The starting design is a 119-residue nanobody set against RsfS, a bacterial ribosomal silencing factor.

Target sequence: MISEELVNIVVDALEDIKAYDIDVINVSKITSMFEYIVIASADSSRQTKSLANHVQEKVKAAGGKVYGMEGEQTGEWLLVDLGDVIVHIMLPVAREYYNLKALWSGQN

Starting nanobody: QGQLVESGGGLVQPGGSLRLSCADAGSISILTFFAWYRQAPGKERELVARIASASTIYYADFVKGRFTISRDNAKSTLYLQMNSLKPEDTAMYYCARFGINGGGAAEYWGQGTRVTVSA

In silico complex, binder last:
Amino acid sequence: MISEELVNIVVDALEDIKAYDIDVINVSKITSMFEYIVIASADSSRQTKSLANHVQEKVKAAGGKVYGMEGEQTGEWLLVDLGDVIVHIMLPVAREYYNLKALWSGQN
Amino acid sequence: QGQLVESGGGLVQPGGSLRLSCADAGSISILTFFAWYRQAPGKERELVARIASASTIYYADFVKGRFTISRDNAKSTLYLQMNSLKPEDTAMYYCARFGINGGGAAEYWGQGTRVTVSA
């Protein structure tokens, strides 16, 4: 599965559970550790967990691999490691505080 | 800053083991990824393993369970335990840190440690 196909699966899965402010950032020119970062917002910790689980289910169903997930304890910021794609699902307050989009996209 | 120092390389027979270490005096941000890369003579540098936390680890397919990446945060040290070594594992091994700082996303590299696997 190419990384662009994986991104499309992730974005569709995020939209299914009504994530918003979905940003896709190509970081392949910055690092060789992975190719894309996907950042999305959700309004509750229950929703962030549901989104993370749905992303994993859709990726596995399409034949992709899930390497791990972090942040389940609080649900404020979940990270899903898909290998070439790293997914961040965040409550708005955490997203604003860390400002991941500006840090990744403004530095190329 | 950029104080990544690898050690633990050496000459080893096929089937042997080595433990590589990477000392990292830099500060840890919440978005720090650590990795081991390798570069054999005449080849492109390739990712061996990546760790974002103790639970989020990626290995290249050629590792096939032979290597283990880990990090001791108290000692600020990244490790690569290499078991069942093969001649094709002969390469310069590099530690890398990818993280976000005041200037944005940046990747830092060590000088490398040499691993030679020969009969």
């Amino acid at each position: 599965m190419i990384s662009e196909e994986l991104v499309n699966i992730v974005v569709d899965a995020l939209e299914d559970i009504k994530a918003y402010d979905i940003d896709v950032i190509n970081v392949s020119k910055i690092t060789s550790m992975f190719e894309y970062i996907v950042i999305a917002s959700a309004d509750s910790s229950r929703q962030t967990k549901s989104l993370a689980n749905h992303v994993q289910e859709k990726v596995k169903a399409a034949g992709g691999k899930v390497y791990g997930m972090e942040g389940e304890q609080t649900g404020e910021w979940l990270l899903v490691d898909l290998g070439d794609v790293i997914v961040h699902i965040m409550l708005p307050v955490a997203r604003e505080y860390y400002n991941l989009k500006a840090l990744w996209s403004g530095q190329n | 800053q950029g104080q990544l120092v690898e050690s633990g390389g050496g000459l080893v027979q096929p089937g042997g083991s080595l433990r590589l270490s990477c000392a990292d005096a830099g500060s840890i941000s919440i978005l720090t990824f650590f990795a081991w890369y390798r570069q054999a003579p005449g080849k492109e540098r390739e990712l061996v393993a990546r760790i974002a936390s103790a639970s989020t680890i990626y290995y290249a397919d050629f590792v096939k369970g032979r290597f283990t990446i880990s990090r001791d945060n108290a000692k600020s040290t990244l490790y690569l335990q290499m078991n069942s070594l093969k001649p094709e594992d002969t390469a310069m091994y590099y530690c890398a840190r990818f993280g976000i700082n005041g200037g944005g996303a940046a990747e830092y590299w060590g000088q490398g440690t040499r691993v030679t696997v020969s009969a």

All structures and binding effects here are computed, not measured. Numbering runs sequentially along each chain and follows no antibody scheme.

The binder's A35, Y37, R50 and F98 gather around target M33, in a loop, and R50 also forms a salt bridge with target D81. CDR2 lies along the strand bearing target Y67 and E70, CDR1 meets target W77, and CDR3 reaches the helix bearing target W104. Each mutant is made from, and compared with, the best design so far.

Probably, R50K/F98W leaves the binder holding the target less tightly. Lysine may not reproduce the arginine's hydrogen bonds to the backbone of target M33 and G83, and tryptophan may crowd the site beside target F34. The mutant cannot be placed reliably, so both ideas remain conjecture.

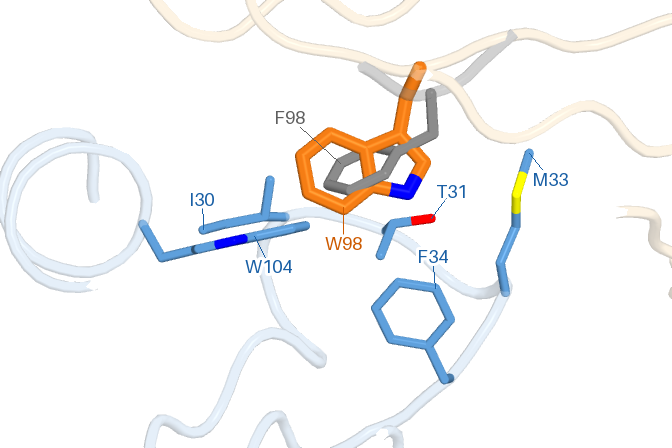
F98W is overlaid on the earlier pose near target M33, F34 and W104, with the old side chain gray, the new one orange and target residues blue. Throughout, dashed lines are the polar contacts of just the one model drawn; the description keeps to bonds found in a majority of the models.

For binding, G103D/A105P is predicted to be highly detrimental. In CDR3, G103 has no stable contact, while A105 rests against target W104. No dependable pose emerges, but both swaps restrict the backbone and could distort the loop.

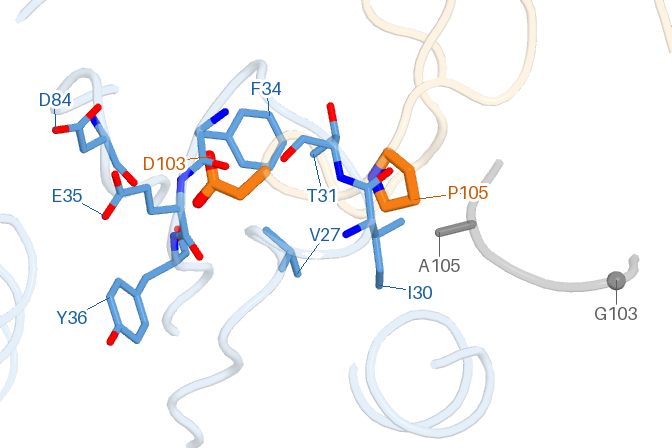
G103D/A105P is overlaid on the earlier pose near target I30, T31 and F34.

The G102P mutant is thought to be better able to bind. The CDR3 glycine has no lasting contact, whereas proline lies against target Y97 and Y98, plausibly adding nonpolar surface while stiffening the loop. Binder I57 also gains a backbone hydrogen bond with target Y67, although binder F98 and I100 lose some packing. G102P is carried forward.

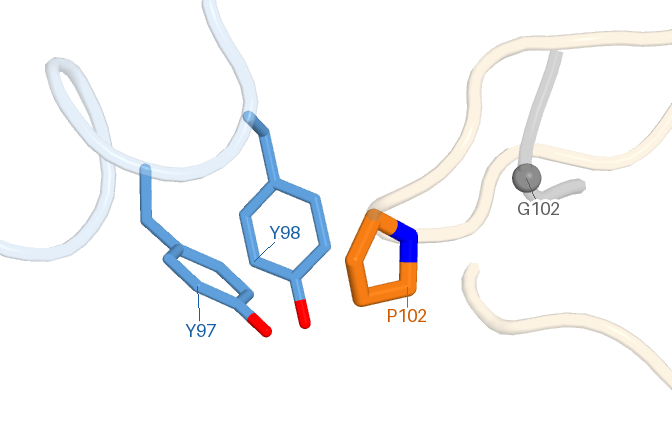
G102P is shown beside target Y97 and Y98, with the old binder overlaid on the new pose.

In the I57M/P102F mutant, modelled binding is weaker than in the best design so far. Phenylalanine, though larger than proline, only grazes target Y97 and misses Y98. Binder position 57 also loses its backbone bond to target Y67, so either swap could be responsible.

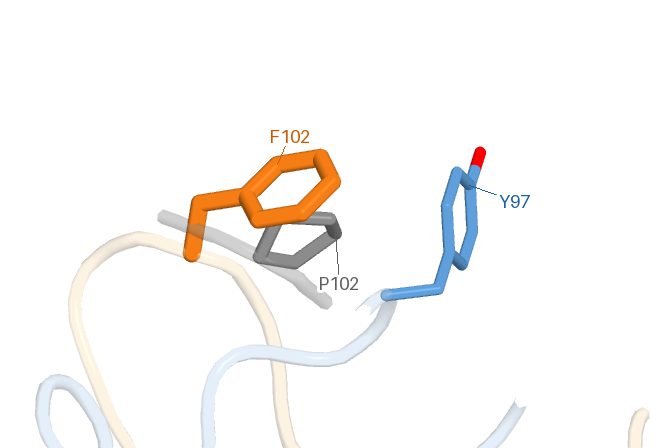
P102F is shown beside target Y97, with the old binder overlaid on the new pose.

The computed effect of A35L/Y58R on binding is strongly negative. Arginine keeps the tyrosine's contacts and adds a salt bridge to target D84, and leucine still meets target M33. However, binder Y37 loses its hydrogen bond to that methionine and binder R50 its packing there, suggesting that leucine may crowd the site.

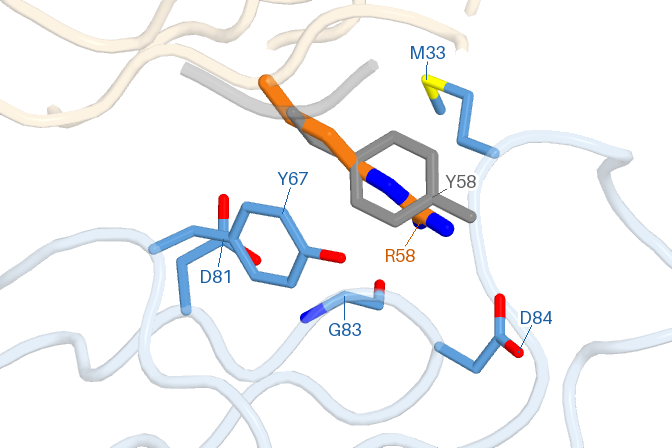
Y58R is shown with target Y67, G83 and D84.

A52S is expected to leave the binder holding the target far less tightly. This CDR2 alanine only brushes target E70, and the mutant has no reliable pose. The contacts do not explain so large an effect.

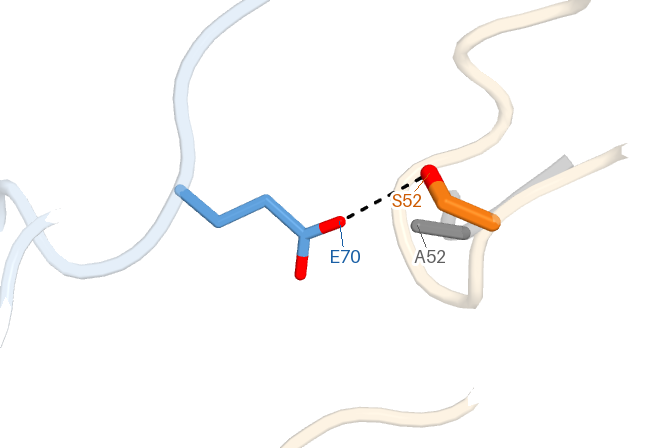
A52S is shown beside target E70.

For binding, G103N is predicted to be detrimental. Neither residue touches the target consistently, so the cause may be CDR3 shape: glycine permits the widest range of backbone angles.

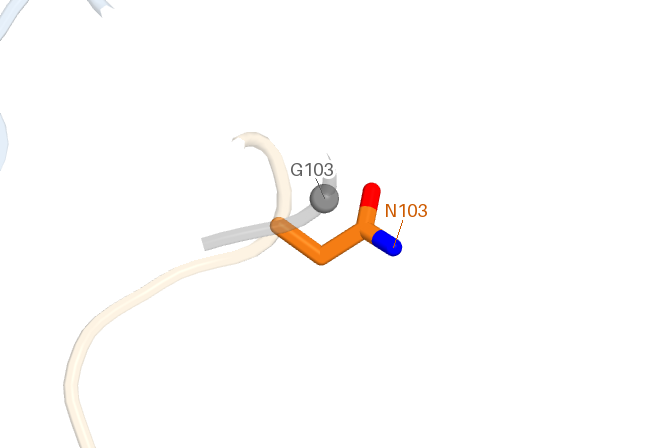
G103N is shown with no target residue close enough to draw.

The S55Y/F98Y mutant is predicted to be much less able to bind. Binder F98 sits against target M33 and W104, where an added hydroxyl might lack a partner. Binder S55 skims the strand at target Y67 and may have little room for a ring. Without a trustworthy pose, neither explanation can be checked.

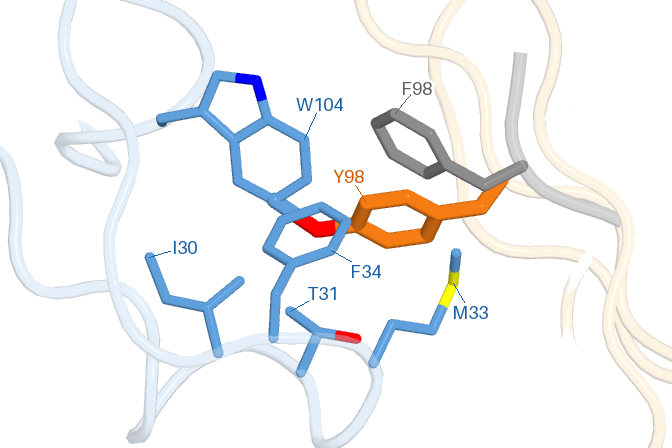
F98Y is shown with target M33, F34 and W104.

In the S53F/S55R mutant, modelled binding is far weaker than in the best design so far. Phenylalanine cannot supply the serine's side-chain hydrogen bond to target E70, and both swaps add bulk to CDR2. Where this mutant sits is uncertain.

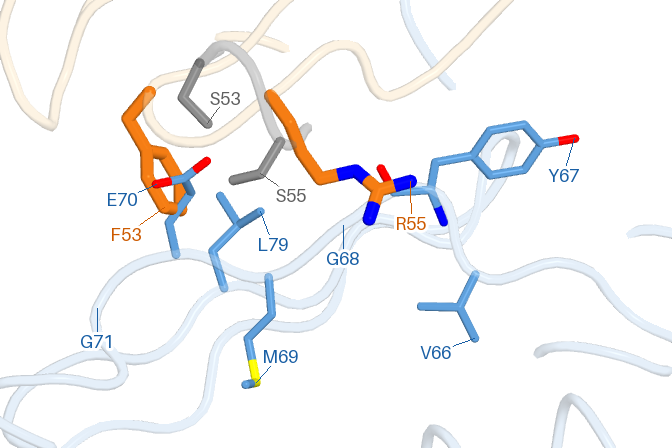
S53F/S55R is overlaid on the earlier pose near target Y67, G68 and E70.

The computed effect of T56I/A105L on binding is strongly positive. Isoleucine gives up the threonine's hydrogen bond to target E70 but extends its packing to target M69 and L79, suggesting that these strands reward nonpolar coverage. In CDR3, alanine scarcely reaches target L103, whereas leucine settles against target I30 and Q107. The binder's own I30 gains contacts with target Y97 and K101, while binder L31 trades target W77 for H88. Neither swap can be credited alone, and both are carried forward with G102P.

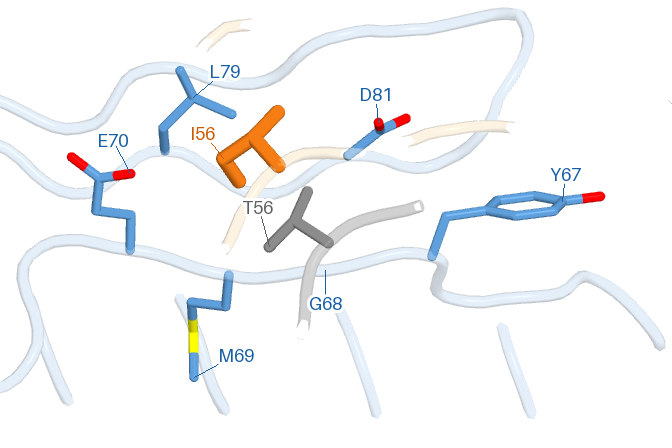
T56I is shown with target M69, E70, L79 and D81.

I100F/A106Y is expected to leave the binder holding the target much less tightly. Binder position 100 moves its contact from target A102 to L103 and W104, while tyrosine loses the alanine's faint touch on target I30. Binder I30 also leaves target Y97 and K101, so the larger rings may disturb the fit against the helices.

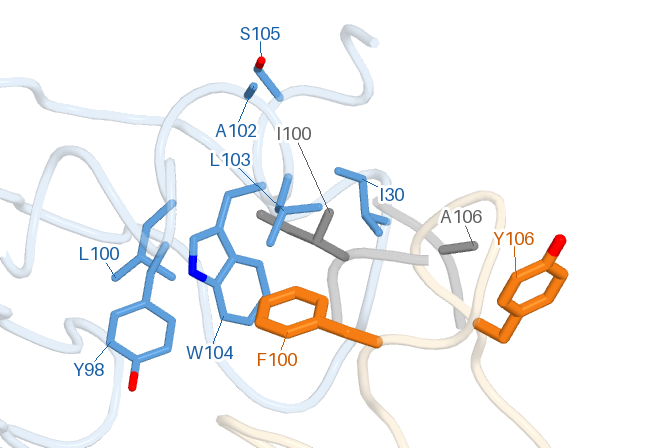
I100F/A106Y is shown with target I30, A102, L103 and W104.

For binding, N101D is predicted to be highly detrimental. The asparagine takes part in a backbone hydrogen bond with target S105, whereas aspartate has no stable contact, and binder I30 loses target Y97 and K101. The side chains are similar in size, which points to charge or hydrogen bonding as the cause.

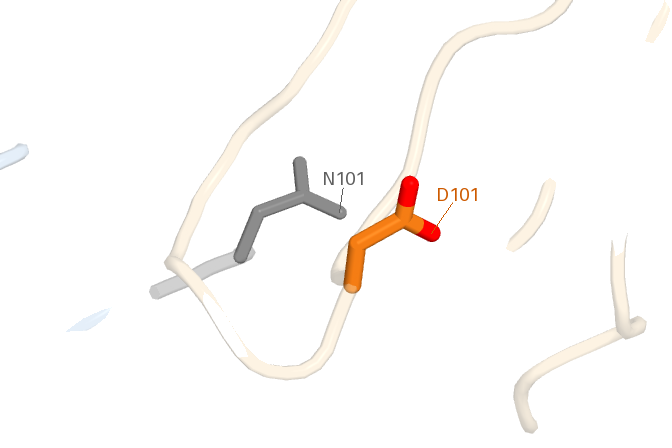
N101D is shown with no target residue close enough to draw.

The I30F/S53L mutant is predicted to be far less able to bind. Phenylalanine keeps target W77 and reaches G71 but abandons target Y97, Y98 and K101. Leucine touches target E70 without the serine's hydrogen bond. Either loss could matter.

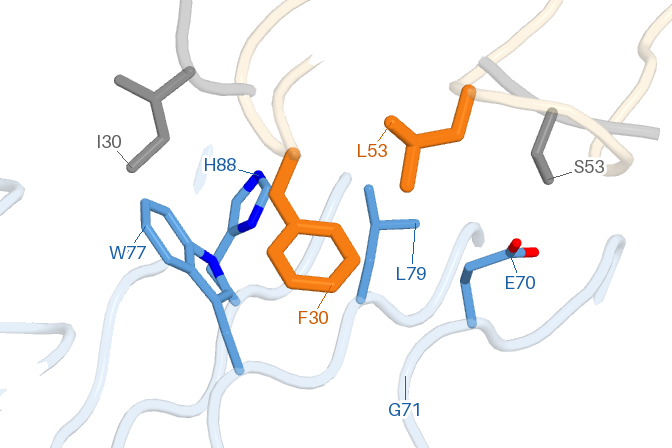
I30F/S53L is shown near target E70, G71 and W77, with the old binder overlaid on the new pose.

In the A52S/N101D mutant, modelled binding is much weaker than in the best design so far. Serine gains a hydrogen bond to target E70 where alanine has no steady contact, but binder position 101 again loses target S105. A new hydrogen bond evidently need not repay losses elsewhere.

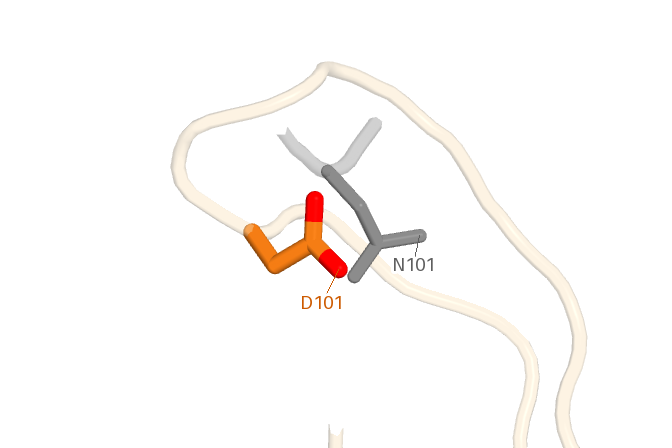
The N101D swap of this pair is shown with no target residue in drawing range.

The computed effect of I56D/A106V on binding is strongly negative. Aspartate would replace the isoleucine's packing with a negative charge near target E70 and D81, making repulsion plausible. The pose is unresolved, however, and valine, replacing an alanine that grazes target I30, may contribute.

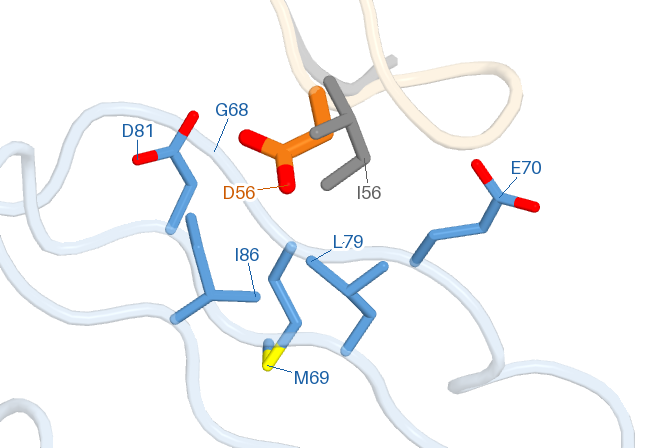
I56D is overlaid on the earlier pose near target E70, L79 and D81.

A54L is expected to leave the binder holding the target far less tightly. Leucine reaches target E70, where alanine has no lasting contact, but binder I30 exchanges target Y97, Y98 and K101 for L79. Bulk in CDR2 seems to unsettle neighbouring CDR1.

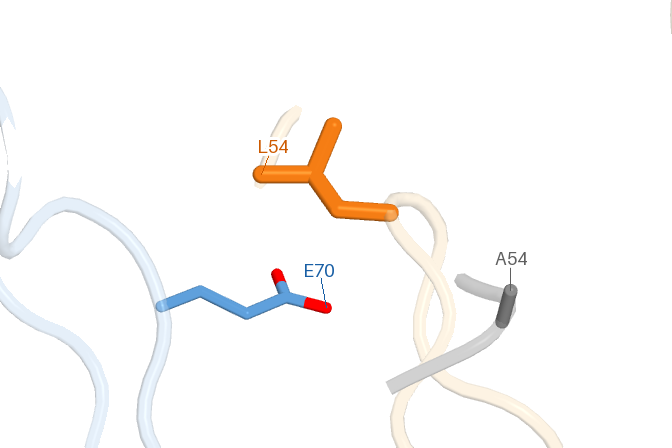
A54L is shown beside target E70, with the old binder overlaid on the new pose.

G103N, now in the design carrying T56I/A105L, is predicted to be highly detrimental to binding. Here the glycine's backbone bonds to that of target S105. Asparagine loses this bond, and binder I30 loses target Y97 and K101, which may explain the greater cost this time.

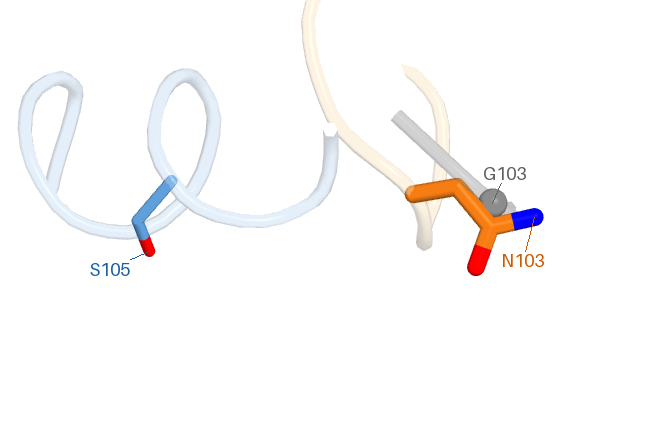
G103N is shown beside target S105.

The A52S/G103N mutant is predicted to be much less able to bind. Serine gains only a glancing contact with target E70, while asparagine forfeits the bond to target S105. The binder shifts, and CDR1 loses helical contacts.

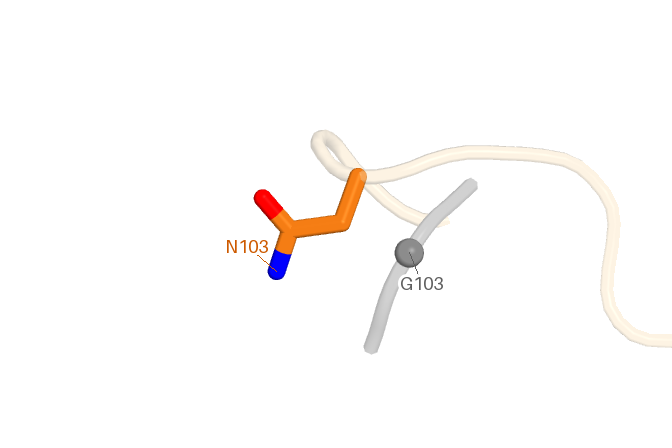
G103N is shown with the old binder overlaid on the new pose and no target residue in drawing range.

The best design overall is G102P/T56I/A105L, with a confidently modelled interface and far better predicted binding than the start.

Final nanobody: QGQLVESGGGLVQPGGSLRLSCADAGSISILTFFAWYRQAPGKERELVARIASASIIYYADFVKGRFTISRDNAKSTLYLQMNSLKPEDTAMYYCARFGINPGGLAEYWGQGTRVTVSA

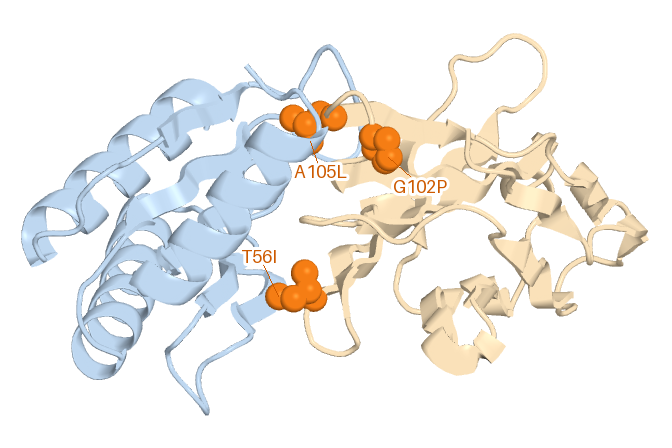
The final complex is shown with the target pale blue, the binder pale orange and the side chains of T56I, G102P and A105L as orange spheres.

The predictions favor a binder that surrounds target M33 and F34 with a small A35, aromatic F33, Y37 and F98, and an R50 that bonds to the target's backbone and D81. In CDR2 they favor nonpolar I56 across the target strands, S53 bonding to target E70, Y58 against target Y67, and alanines at 52 and 54. Against the target helices they favor binder I30 and P102, with N101, G103 and G104 making backbone hydrogen bonds to target S105, and nonpolar L105 reaching target I30.

They disfavor extra bulk at binder positions 52 to 55, aspartate at 101 and probably at 56, and replacing glycine 103, although preferences drawn from paired swaps remain tentative. A new local contact is a poor guide on its own, especially when binder I30 loses its place against target Y97 and K101.